# A nanobody against a Bacillaceae HD domain-containing protein

Target, an HD domain-containing protein from Bacillaceae: MANEQVLTAQQVIDKAREYLSAEHIQFIERAYEYAENAHKEQYRKSGEPYIIHPIQVAGILVDLEMDPSTIAGGFLHDVVEDTDVTLQDLKRAF

Starting nanobody (both chains numbered sequentially): QVQLVESGGGSVQAGGSLRLSCAASGSTFADLAFGWYRQAPGKQRELVAAILSNGATYYADFVKGRFTISRDNAKNTVYLQMNSLKPEDTAVYYCKAVKLEEGDPPSLVSYWGQGTQVTVSS

Here is the predicted structure of the unmutated complex.
Amino acid sequence: MANEQVLTAQQVIDKAREYLSAEHIQFIERAYEYAENAHKEQYRKSGEPYIIHPIQVAGILVDLEMDPSTIAGGFLHDVVEDTDVTLQDLKRAF
Amino acid sequence: QVQLVESGGGSVQAGGSLRLSCAASGSTFADLAFGWYRQAPGKQRELVAAILSNGATYYADFVKGRFTISRDNAKNTVYLQMNSLKPEDTAVYYCKAVKLEEGDPPSLVSYWGQGTQVTVSS
């Protein structure tokens, strides 16, 4: 059995709404917005915005029906390694 | 097209152990993420454990350290080691694989196995 789902930030968040509360969705949305801003001027070799990578990770986690903290971690997993954001900055925001 | 075959289910007394296997074929195994799910009669299917392509693992709270998910890329197999089994663990256990398909935008395709029965008697 196979199902296919398109991976945009909106589709990932909409899928999460099927099993998470509005409060948890707001938390995930804050994580996405933070990651998008942190990666704002980064691009892949193909010219696509770098934020596409965290969206793919979070999409997999939502498809697996993970908890909100794990999904937020998916959006944020490269922020410290790939941007000017420090662990201290992230800890303050979350 | 990914195909998943679960095995290792069976009957065991409370406190016992079982190891479930999920053999995958039809795509590059190392690129897949996997989850084990269970469904008891009259209940909704629930996530038990997941393992990502990079090896990161996640567990449902009810597992409480009793189960371990792992993958063996050489054998194209994902395992669920289940220890300290309880009667409430009785269910059909399903393996799920998730594949990232490249595109603009990219997409996810998920695949399910047929399930393997686990029965834990007191």
């Amino acid at each position: 059995m196979a199902n296919e789902q398109v991976l945009t930030a909106q589709q990932v968040i909409d899928k999460a709404r099927e099993y998470l509360s509005a409060e948890h969705i707001q938390f995930i949305e804050r994580a996405y917005e933070y990651a998008e801003n942190a990666h704002k001027e980064q691009y892949r070799k193909s010219g696509e915005p770098y934020i596409i990578h965290p969206i793919q990770v979070a999409g997999i986690l939502v498809d697996l029906e993970m908890d909100p903290s794990t999904i937020a971690g998916g959006f944020l997993h490269d922020v410290v390694e790939d941007t000017d954001v420090t662990l201290q900055d992230l800890k303050r925001a979350f | 097209q990914v195909q998943l075959v679960e095995s290792g289910g069976g009957s065991v007394q409370a406190g016992g152990s079982l190891r479930l296997s999920c053999a995958a074929s039809g795509s590059t195994f190392a690129d897949l993420a996997f989850g084990w799910y269970r469904q008891a009669p009259g209940k909704q299917r629930e996530l038990v454990a997941a393992i990502l392509s990079n090896g990161a693992t996640y567990y449902a709270d009810f597992v409480k350290g009793r189960f371990t998910i792992s993958r063996d890329n050489a054998k194209n197999t994902v395992y669920l080691q289940m220890n300290s089994l309880k009667p409430e663990d009785t269910a059909v256990y399903y393996c799920k694989a998730v594949k990232l398909e490249e595109g603009d935008p990219p997409s996810l395709v998920s695949y399910w196995g047929q399930g393997t029965q686990v029965t834990v008697s007191s």

All structures here were modeled, so every effect on binding is a prediction, not a measurement.

## CDR1 and the first half of CDR3

Trial 1 changed alanine 33 to serine and glycine 35 to methionine in CDR1, and the variant was predicted to bind far worse than the starting design, the initial reference. Both original residues had grazed the target's Leu64, with Ala33 also near its Ile60. The variant could not be placed reliably. Methionine may have needed more room than glycine left, though its effect was not separated from serine's.

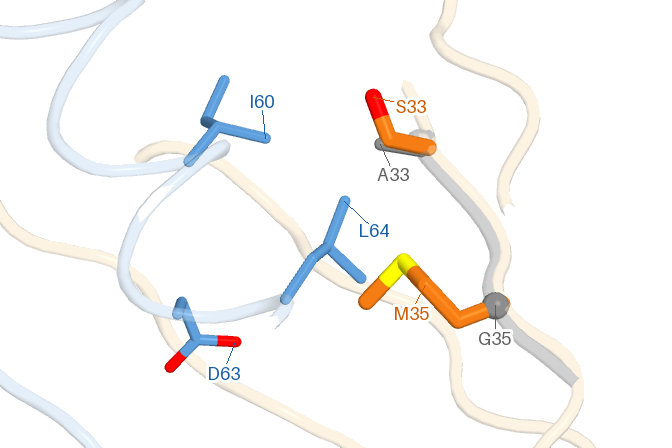
Alanine 33 to serine and glycine 35 to methionine, overlaid on the earlier pose near target Ile60, Asp63 and Leu64, with old side chains gray, new ones orange and target residues blue. Only one of the repeated predictions is pictured each time, with dashes for its possible hydrogen bonds; the text follows the consensus of the predictions, so the two can differ.

In trial 2, leucine 100 to valine and glutamate 102 to threonine, both in CDR3, gave better predicted binding and a new reference. Leu100 had rested against the target's Gln56, whereas valine also reached its Leu7 and Ile60, and the binder's Pro106 stopped packing against that Leu7. Position 102 made no lasting contact either way. Valine's wider hydrophobic contact was a plausible benefit, but removing the glutamate's charge could also have mattered.

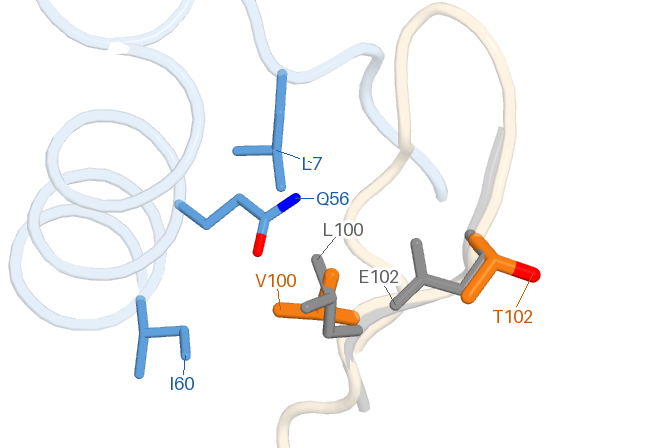
Leucine 100 to valine and glutamate 102 to threonine, with target Leu7, Gln56 and Ile60.

## The CDR3 strand along the target's N-terminus

Trial 3 combined tyrosine 58 to threonine, serine 107 to threonine and valine 109 to leucine, and predicted binding stayed about the same. In CDR2, Thr58 kept tyrosine's contact with the target's Met66. In CDR3, Thr107 lacked serine's hydrogen bond to the target's Glu4 but lay against both Glu4 and Val6, while Leu109 met Glu4 as valine had. The changes may have been mild or offsetting, and none was kept.

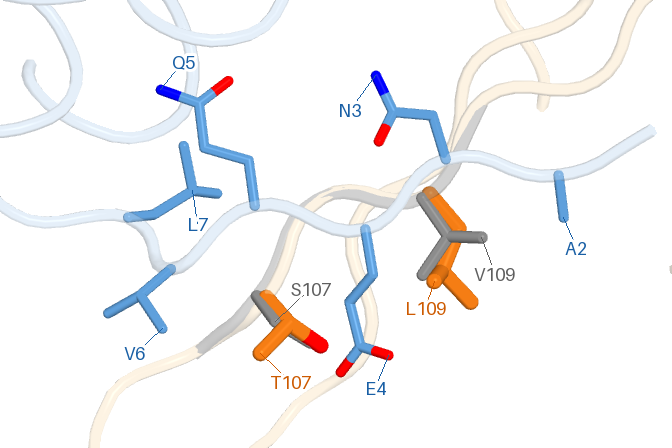
Serine 107 to threonine and valine 109 to leucine, beside target residues Ala2 to Leu7.

With valine 98 to alanine and serine 107 to valine, trial 4 was predicted to bind worse. The shorter Ala98 still met the target's Ile60 but no longer its Leu64. Val107 touched the target's Glu4 and Gln5 but had no hydroxyl to bond with Glu4. Nearby, the binder's Lys96 lost its hydrogen bond to the backbone of target Asp63. These losses could have added up, and the reference stood.

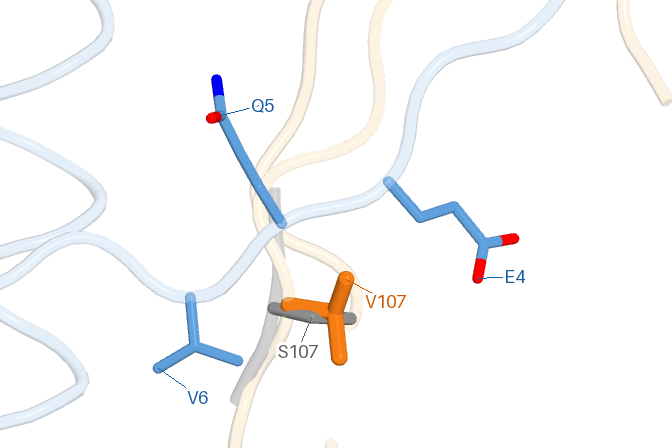
Serine 107 to valine near target Glu4, Gln5 and Val6, with the old binder overlaid on the new pose.

## Position 100 and its surroundings

Trial 5 introduced glycine 35 to glutamate, valine 100 to proline and proline 106 to lysine, and predicted binding was far worse. No dependable pose emerged. Glutamate put a charge where glycine had bordered the target's Leu64, and Pro100 restricted the loop backbone. Lysine displaced a rigid proline whose backbone had bonded to the target's Leu7. Any of these could have disturbed the fit, and all were dropped.

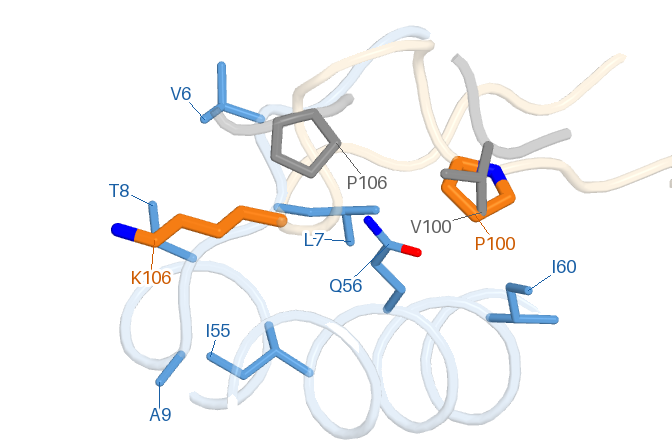
Proline 106 to lysine and valine 100 to proline, overlaid on the earlier pose near target Val6, Leu7, Gln56 and Ile60.

Lysine 96 to histidine, valine 100 to aspartate and proline 105 to phenylalanine made up trial 6, which was predicted to bind far worse and was discarded. Its placement was uncertain. Histidine, usually neutral, was a poor candidate to inherit lysine's salt bridge with the target's Asp63. Aspartate put a charge at a position that had faced the target's hydrophobic Leu7 and Ile60, and phenylalanine added bulk where proline had met its Val6.

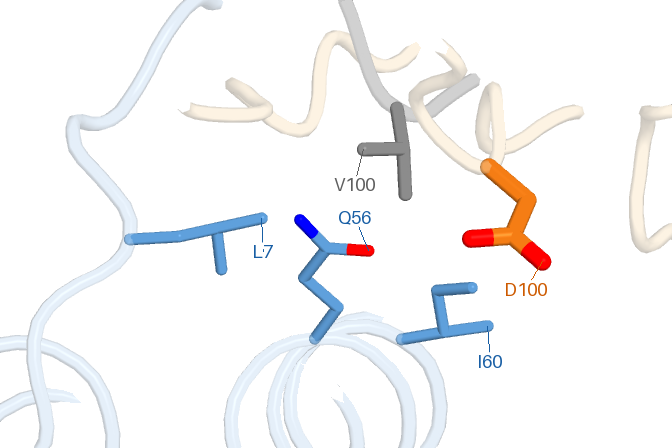
Valine 100 to aspartate, overlaid on the earlier pose near target Leu7, Gln56 and Ile60.

In trial 7, valine 100 to phenylalanine, proline 105 to isoleucine and leucine 108 to glutamine left the binder predicted to bind far worse. The model settled on no trustworthy arrangement. Leu108 had nestled among the target's Leu7, Gly59, Ile60 and Asp63, a largely nonpolar site likely to suit glutamine poorly. Crowding by Phe100 or a looser loop without Pro105 were other possible causes. The reference was retained.

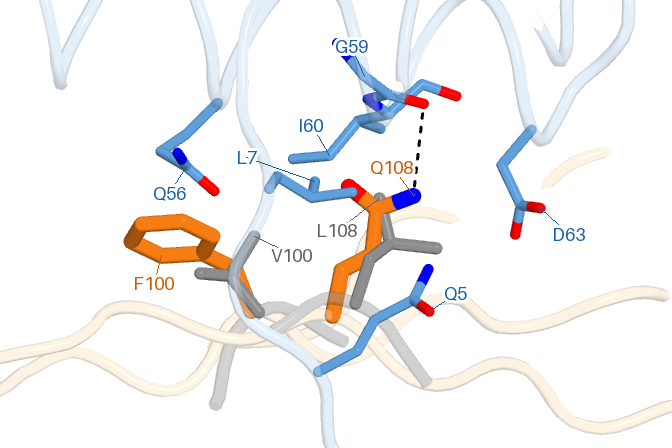
Leucine 108 to glutamine and valine 100 to phenylalanine, with target Leu7, Gln56, Gly59, Ile60 and Asp63.

Trial 8 changed tyrosine 58 to serine, valine 100 to leucine and serine 110 to leucine; it was predicted to bind better and became the reference. Ser58 still touched the target's Met66, and Leu110 kept the backbone bond to its Asn3. Leu100 retained only Gln56 of valine's target partners, so wider contact there was evidently not required.

The surroundings also shifted. The binder's framework Leu47 gained contact with the target's Leu64 and Glu65, while its Pro106 lost the backbone bond to target Leu7. The gain may have come from this resettling, with no single replacement identifiable as the cause.

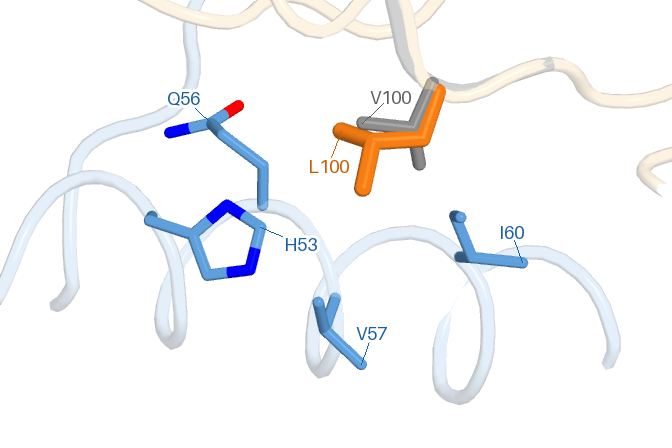
Valine 100 to leucine near target His53, Gln56, Val57 and Ile60, with the old binder overlaid on the new pose.

## The tip and base of CDR3

For trial 9, leucine 52 to valine and aspartate 104 to asparagine made no appreciable difference to predicted binding and were not kept. Val52 in CDR2 preserved contact with the target's Leu61 and Met66. Asp104, at the CDR3 tip, had formed a salt bridge with the target's Arg44 and hydrogen bonds with its Ser46. Neutral asparagine gave up the bridge, but still bonded to Ser46 and reached the target's Glu48. A small polar side chain seemed sufficient here.

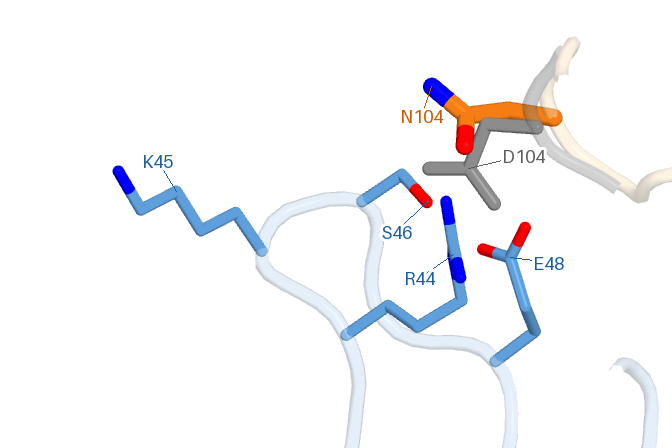
Aspartate 104 to asparagine, with target Arg44, Lys45, Ser46 and Glu48.

Trial 10 tested lysine 96 to arginine, glycine 103 to glutamate and leucine 110 to phenylalanine, and was predicted to bind about as well as the reference, which stayed. Arginine preserved the salt bridge to the target's Asp63. Phe110 added packing against its Gln5 and Asp63, but Glu103 lost glycine's backbone bond to its Arg44. Gain and loss may have cancelled.

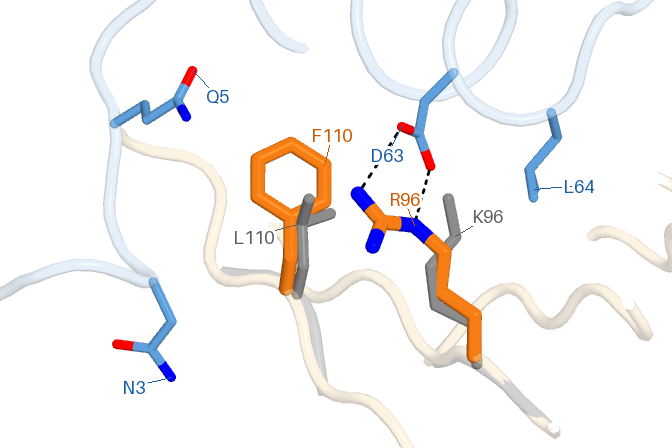
Leucine 110 to phenylalanine and lysine 96 to arginine, with target Asn3, Gln5, Asp63 and Leu64.

Pairing alanine 33 to asparagine with leucine 110 to phenylalanine in trial 11 produced a design predicted to bind better, and both were carried forward. Asn33 lay against the target's Ile60, which alanine had only brushed. Phe110 kept the backbone bond to target Asn3 and spread its ring over Asn3, Gln5 and Asp63, although the binder's Val98 lost touch with target Leu64. Both new side chains plausibly filled space, but neither was tested alone.

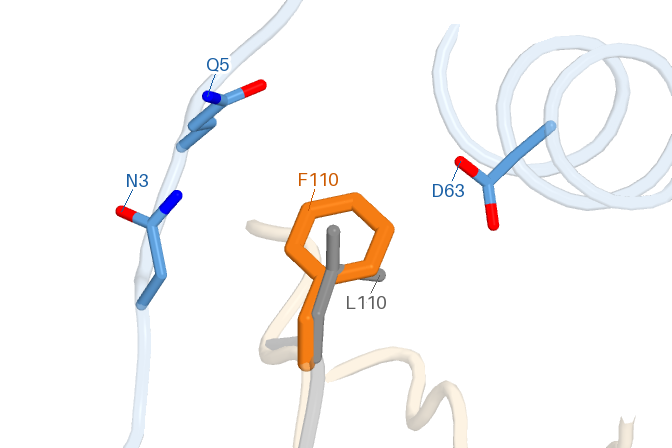
Leucine 110 to phenylalanine, with target Asn3, Gln5 and Asp63.

Trial 12, leucine 100 to proline with aspartate 104 to tyrosine, was predicted to bind far worse and was set aside. Proline sat closer to the target's Gln56 and Ile60 than leucine had. Tyrosine, however, abandoned aspartate's bonds to the target's Arg44, Lys45 and Ser46 and lay against its Glu48, Pro49 and Ile52. The binder's Gly103 and Pro106 also left Arg44, suggesting that the new packing did not compensate for a displaced loop tip.

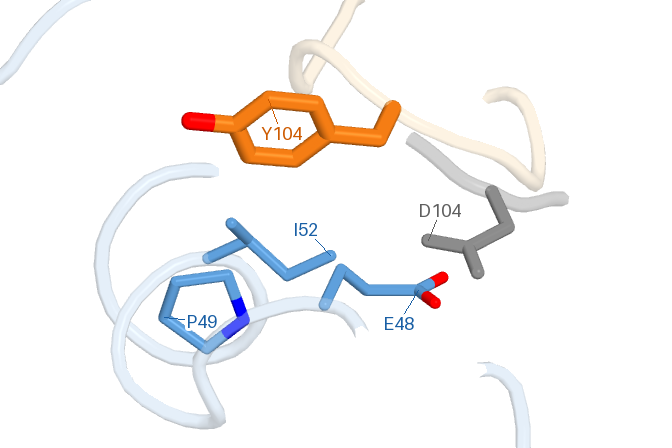
Aspartate 104 to tyrosine near target Glu48, Pro49 and Ile52, with the old binder overlaid on the new pose.

After proline 105 to phenylalanine and phenylalanine 110 to leucine in trial 13, predicted binding was worse, so neither was adopted. Leu110 held the backbone bond to the target's Asn3 but lost the ring's packing. Phe105 only skimmed the target's Glu48, and the binder's neighboring Asp104 lost its salt bridge to target Arg44. Proline, itself only lightly in contact, may have helped by shaping the loop.

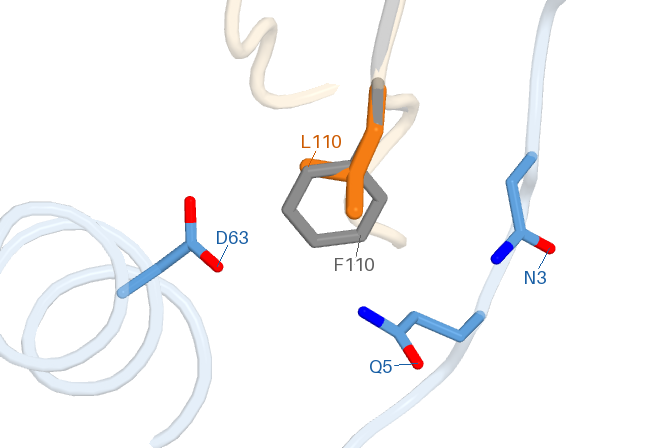
Phenylalanine 110 to leucine, with target Asn3, Gln5 and Asp63.

## CDR2 and the flanks of CDR3

Trial 14 changed serine 58 to arginine and lysine 96 to leucine, giving far worse predicted binding, and was not kept. The binder took a different pose. Arg58 traded contact with the target's Met66 for a salt bridge with its Glu65, while Leu96 lost the bridge to target Asp63 and scarcely reached Ile60. The new charge pair apparently could not stand in for the original arrangement.

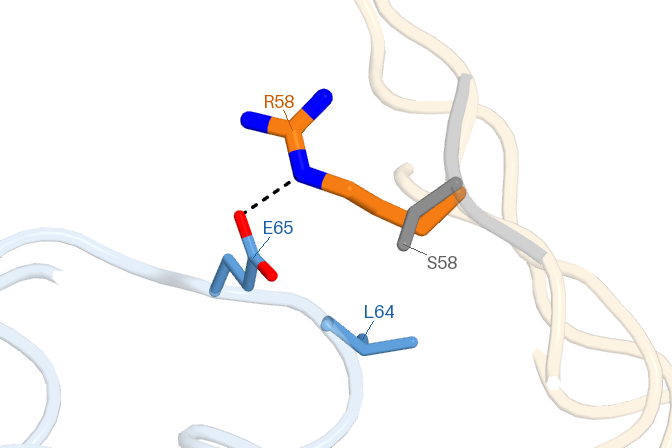
Serine 58 to arginine near target Leu64 and Glu65, with the old binder overlaid on the new pose.

The replacements of trial 15, phenylalanine 34 to leucine, proline 106 to tryptophan and phenylalanine 110 to threonine, were predicted to make binding far worse and were dropped. Position 34 in CDR1 stayed marginal to the target's Leu64. Pro106 had fitted against the target's Arg44, Ile52, His53 and Gln56; tryptophan kept only Ile52, though its backbone bonded to target Leu7. Thr110 exchanged aromatic packing for a hydrogen bond to target Asp63. The lost packing probably outweighed the new bonds.

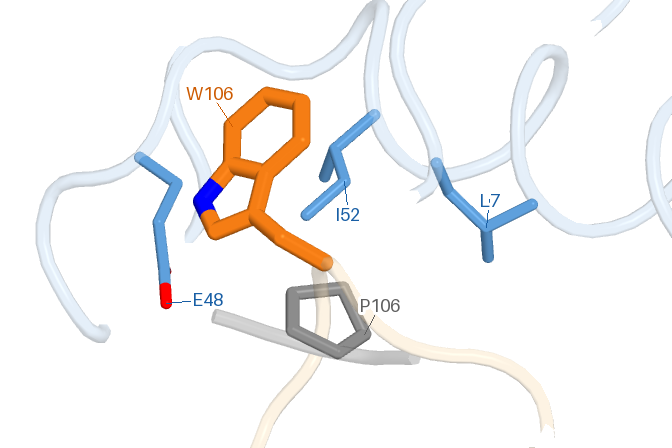
Proline 106 to tryptophan near target Leu7, Glu48 and Ile52, with the old binder overlaid on the new pose.

In trial 16, serine 58 to proline and leucine 108 to isoleucine were predicted to leave the nanobody binding far worse, and the reference held. The contacts did not explain this. Pro58 still met the target's Met66, and Ile108 kept leucine's backbone bond to target Gln5 and its packing partners. Backbone strain from proline or an awkward fit of isoleucine's branch remained conjectures.

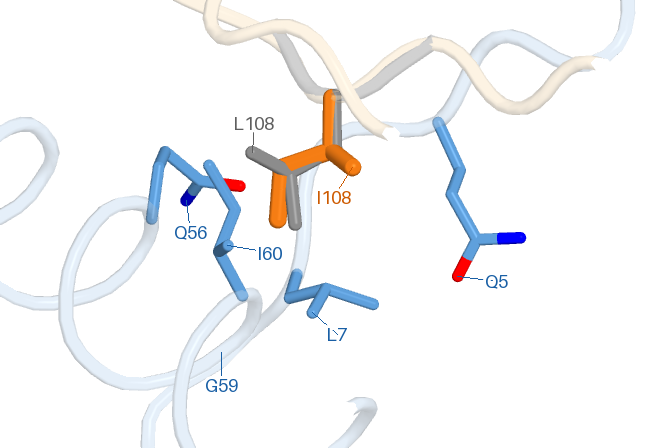
Leucine 108 to isoleucine, with target Gln5, Leu7, Gln56, Gly59 and Ile60.

Trial 17 brought together aspartate 104 to glycine, valine 109 to tyrosine and phenylalanine 110 to serine, and was predicted to bind far worse. Glycine retained none of aspartate's target contacts. Tyr109 left the target's Glu4, Ser110 lost the backbone bond to its Asn3, and both merely approached its Asp63. CDR3 seemed to have loosened at both tip and strand, and the variant was discarded.

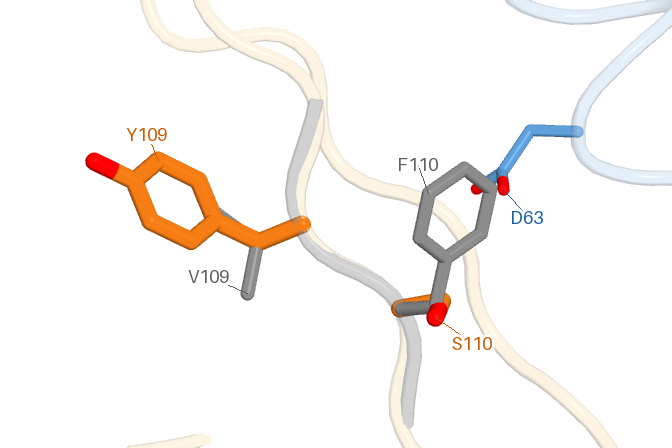
Phenylalanine 110 to serine and valine 109 to tyrosine near target Asp63, with the old binder overlaid on the new pose.

## What the target asks of a binder

The best design came from trial 11 and was predicted to bind far better than the start, with a confidently modeled interface. It carried Asn33, Ser58, Thr102 and Phe110, while position 100 had returned to leucine.

Final sequence: QVQLVESGGGSVQAGGSLRLSCAASGSTFADLNFGWYRQAPGKQRELVAAILSNGATSYADFVKGRFTISRDNAKNTVYLQMNSLKPEDTAVYYCKAVKLETGDPPSLVFYWGQGTQVTVSS

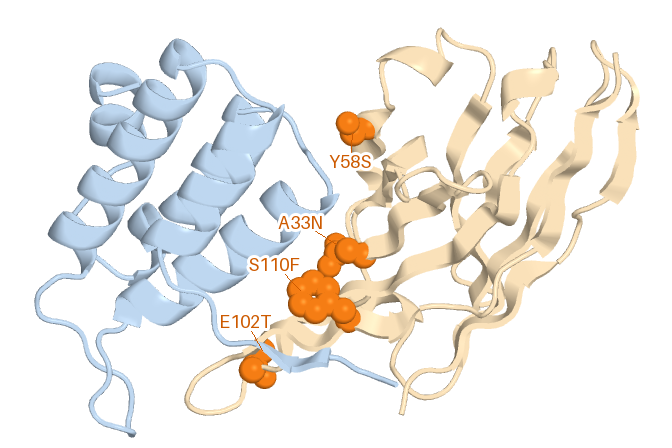
The whole final complex, with the target pale blue, the binder pale orange and side chains that differ from the start as orange spheres.

The predictions favored a CDR3 strand paired with the target's Asn3 and Gln5, with Leu108 seated against target Leu7 and Ile60 and an aromatic ring at 110. They also favored lysine or arginine at binder position 96 opposite target Asp63, aspartate or asparagine at 104 beside target Ser46, and prolines at 105 and 106. Aliphatic residues at binder positions 47, 52 and 98 covered the target's hydrophobic Ile60, Leu61, Leu64 and Met66. Valine or leucine suited position 100, and serine sufficed at 58.

The modeled results argued against enlarging the binder's Gly35, placing proline, charge or a bulky ring at 100, removing the positive charge at 96, or altering Leu108. Because replacements always came in groups, these were patterns across trials and not isolated effects.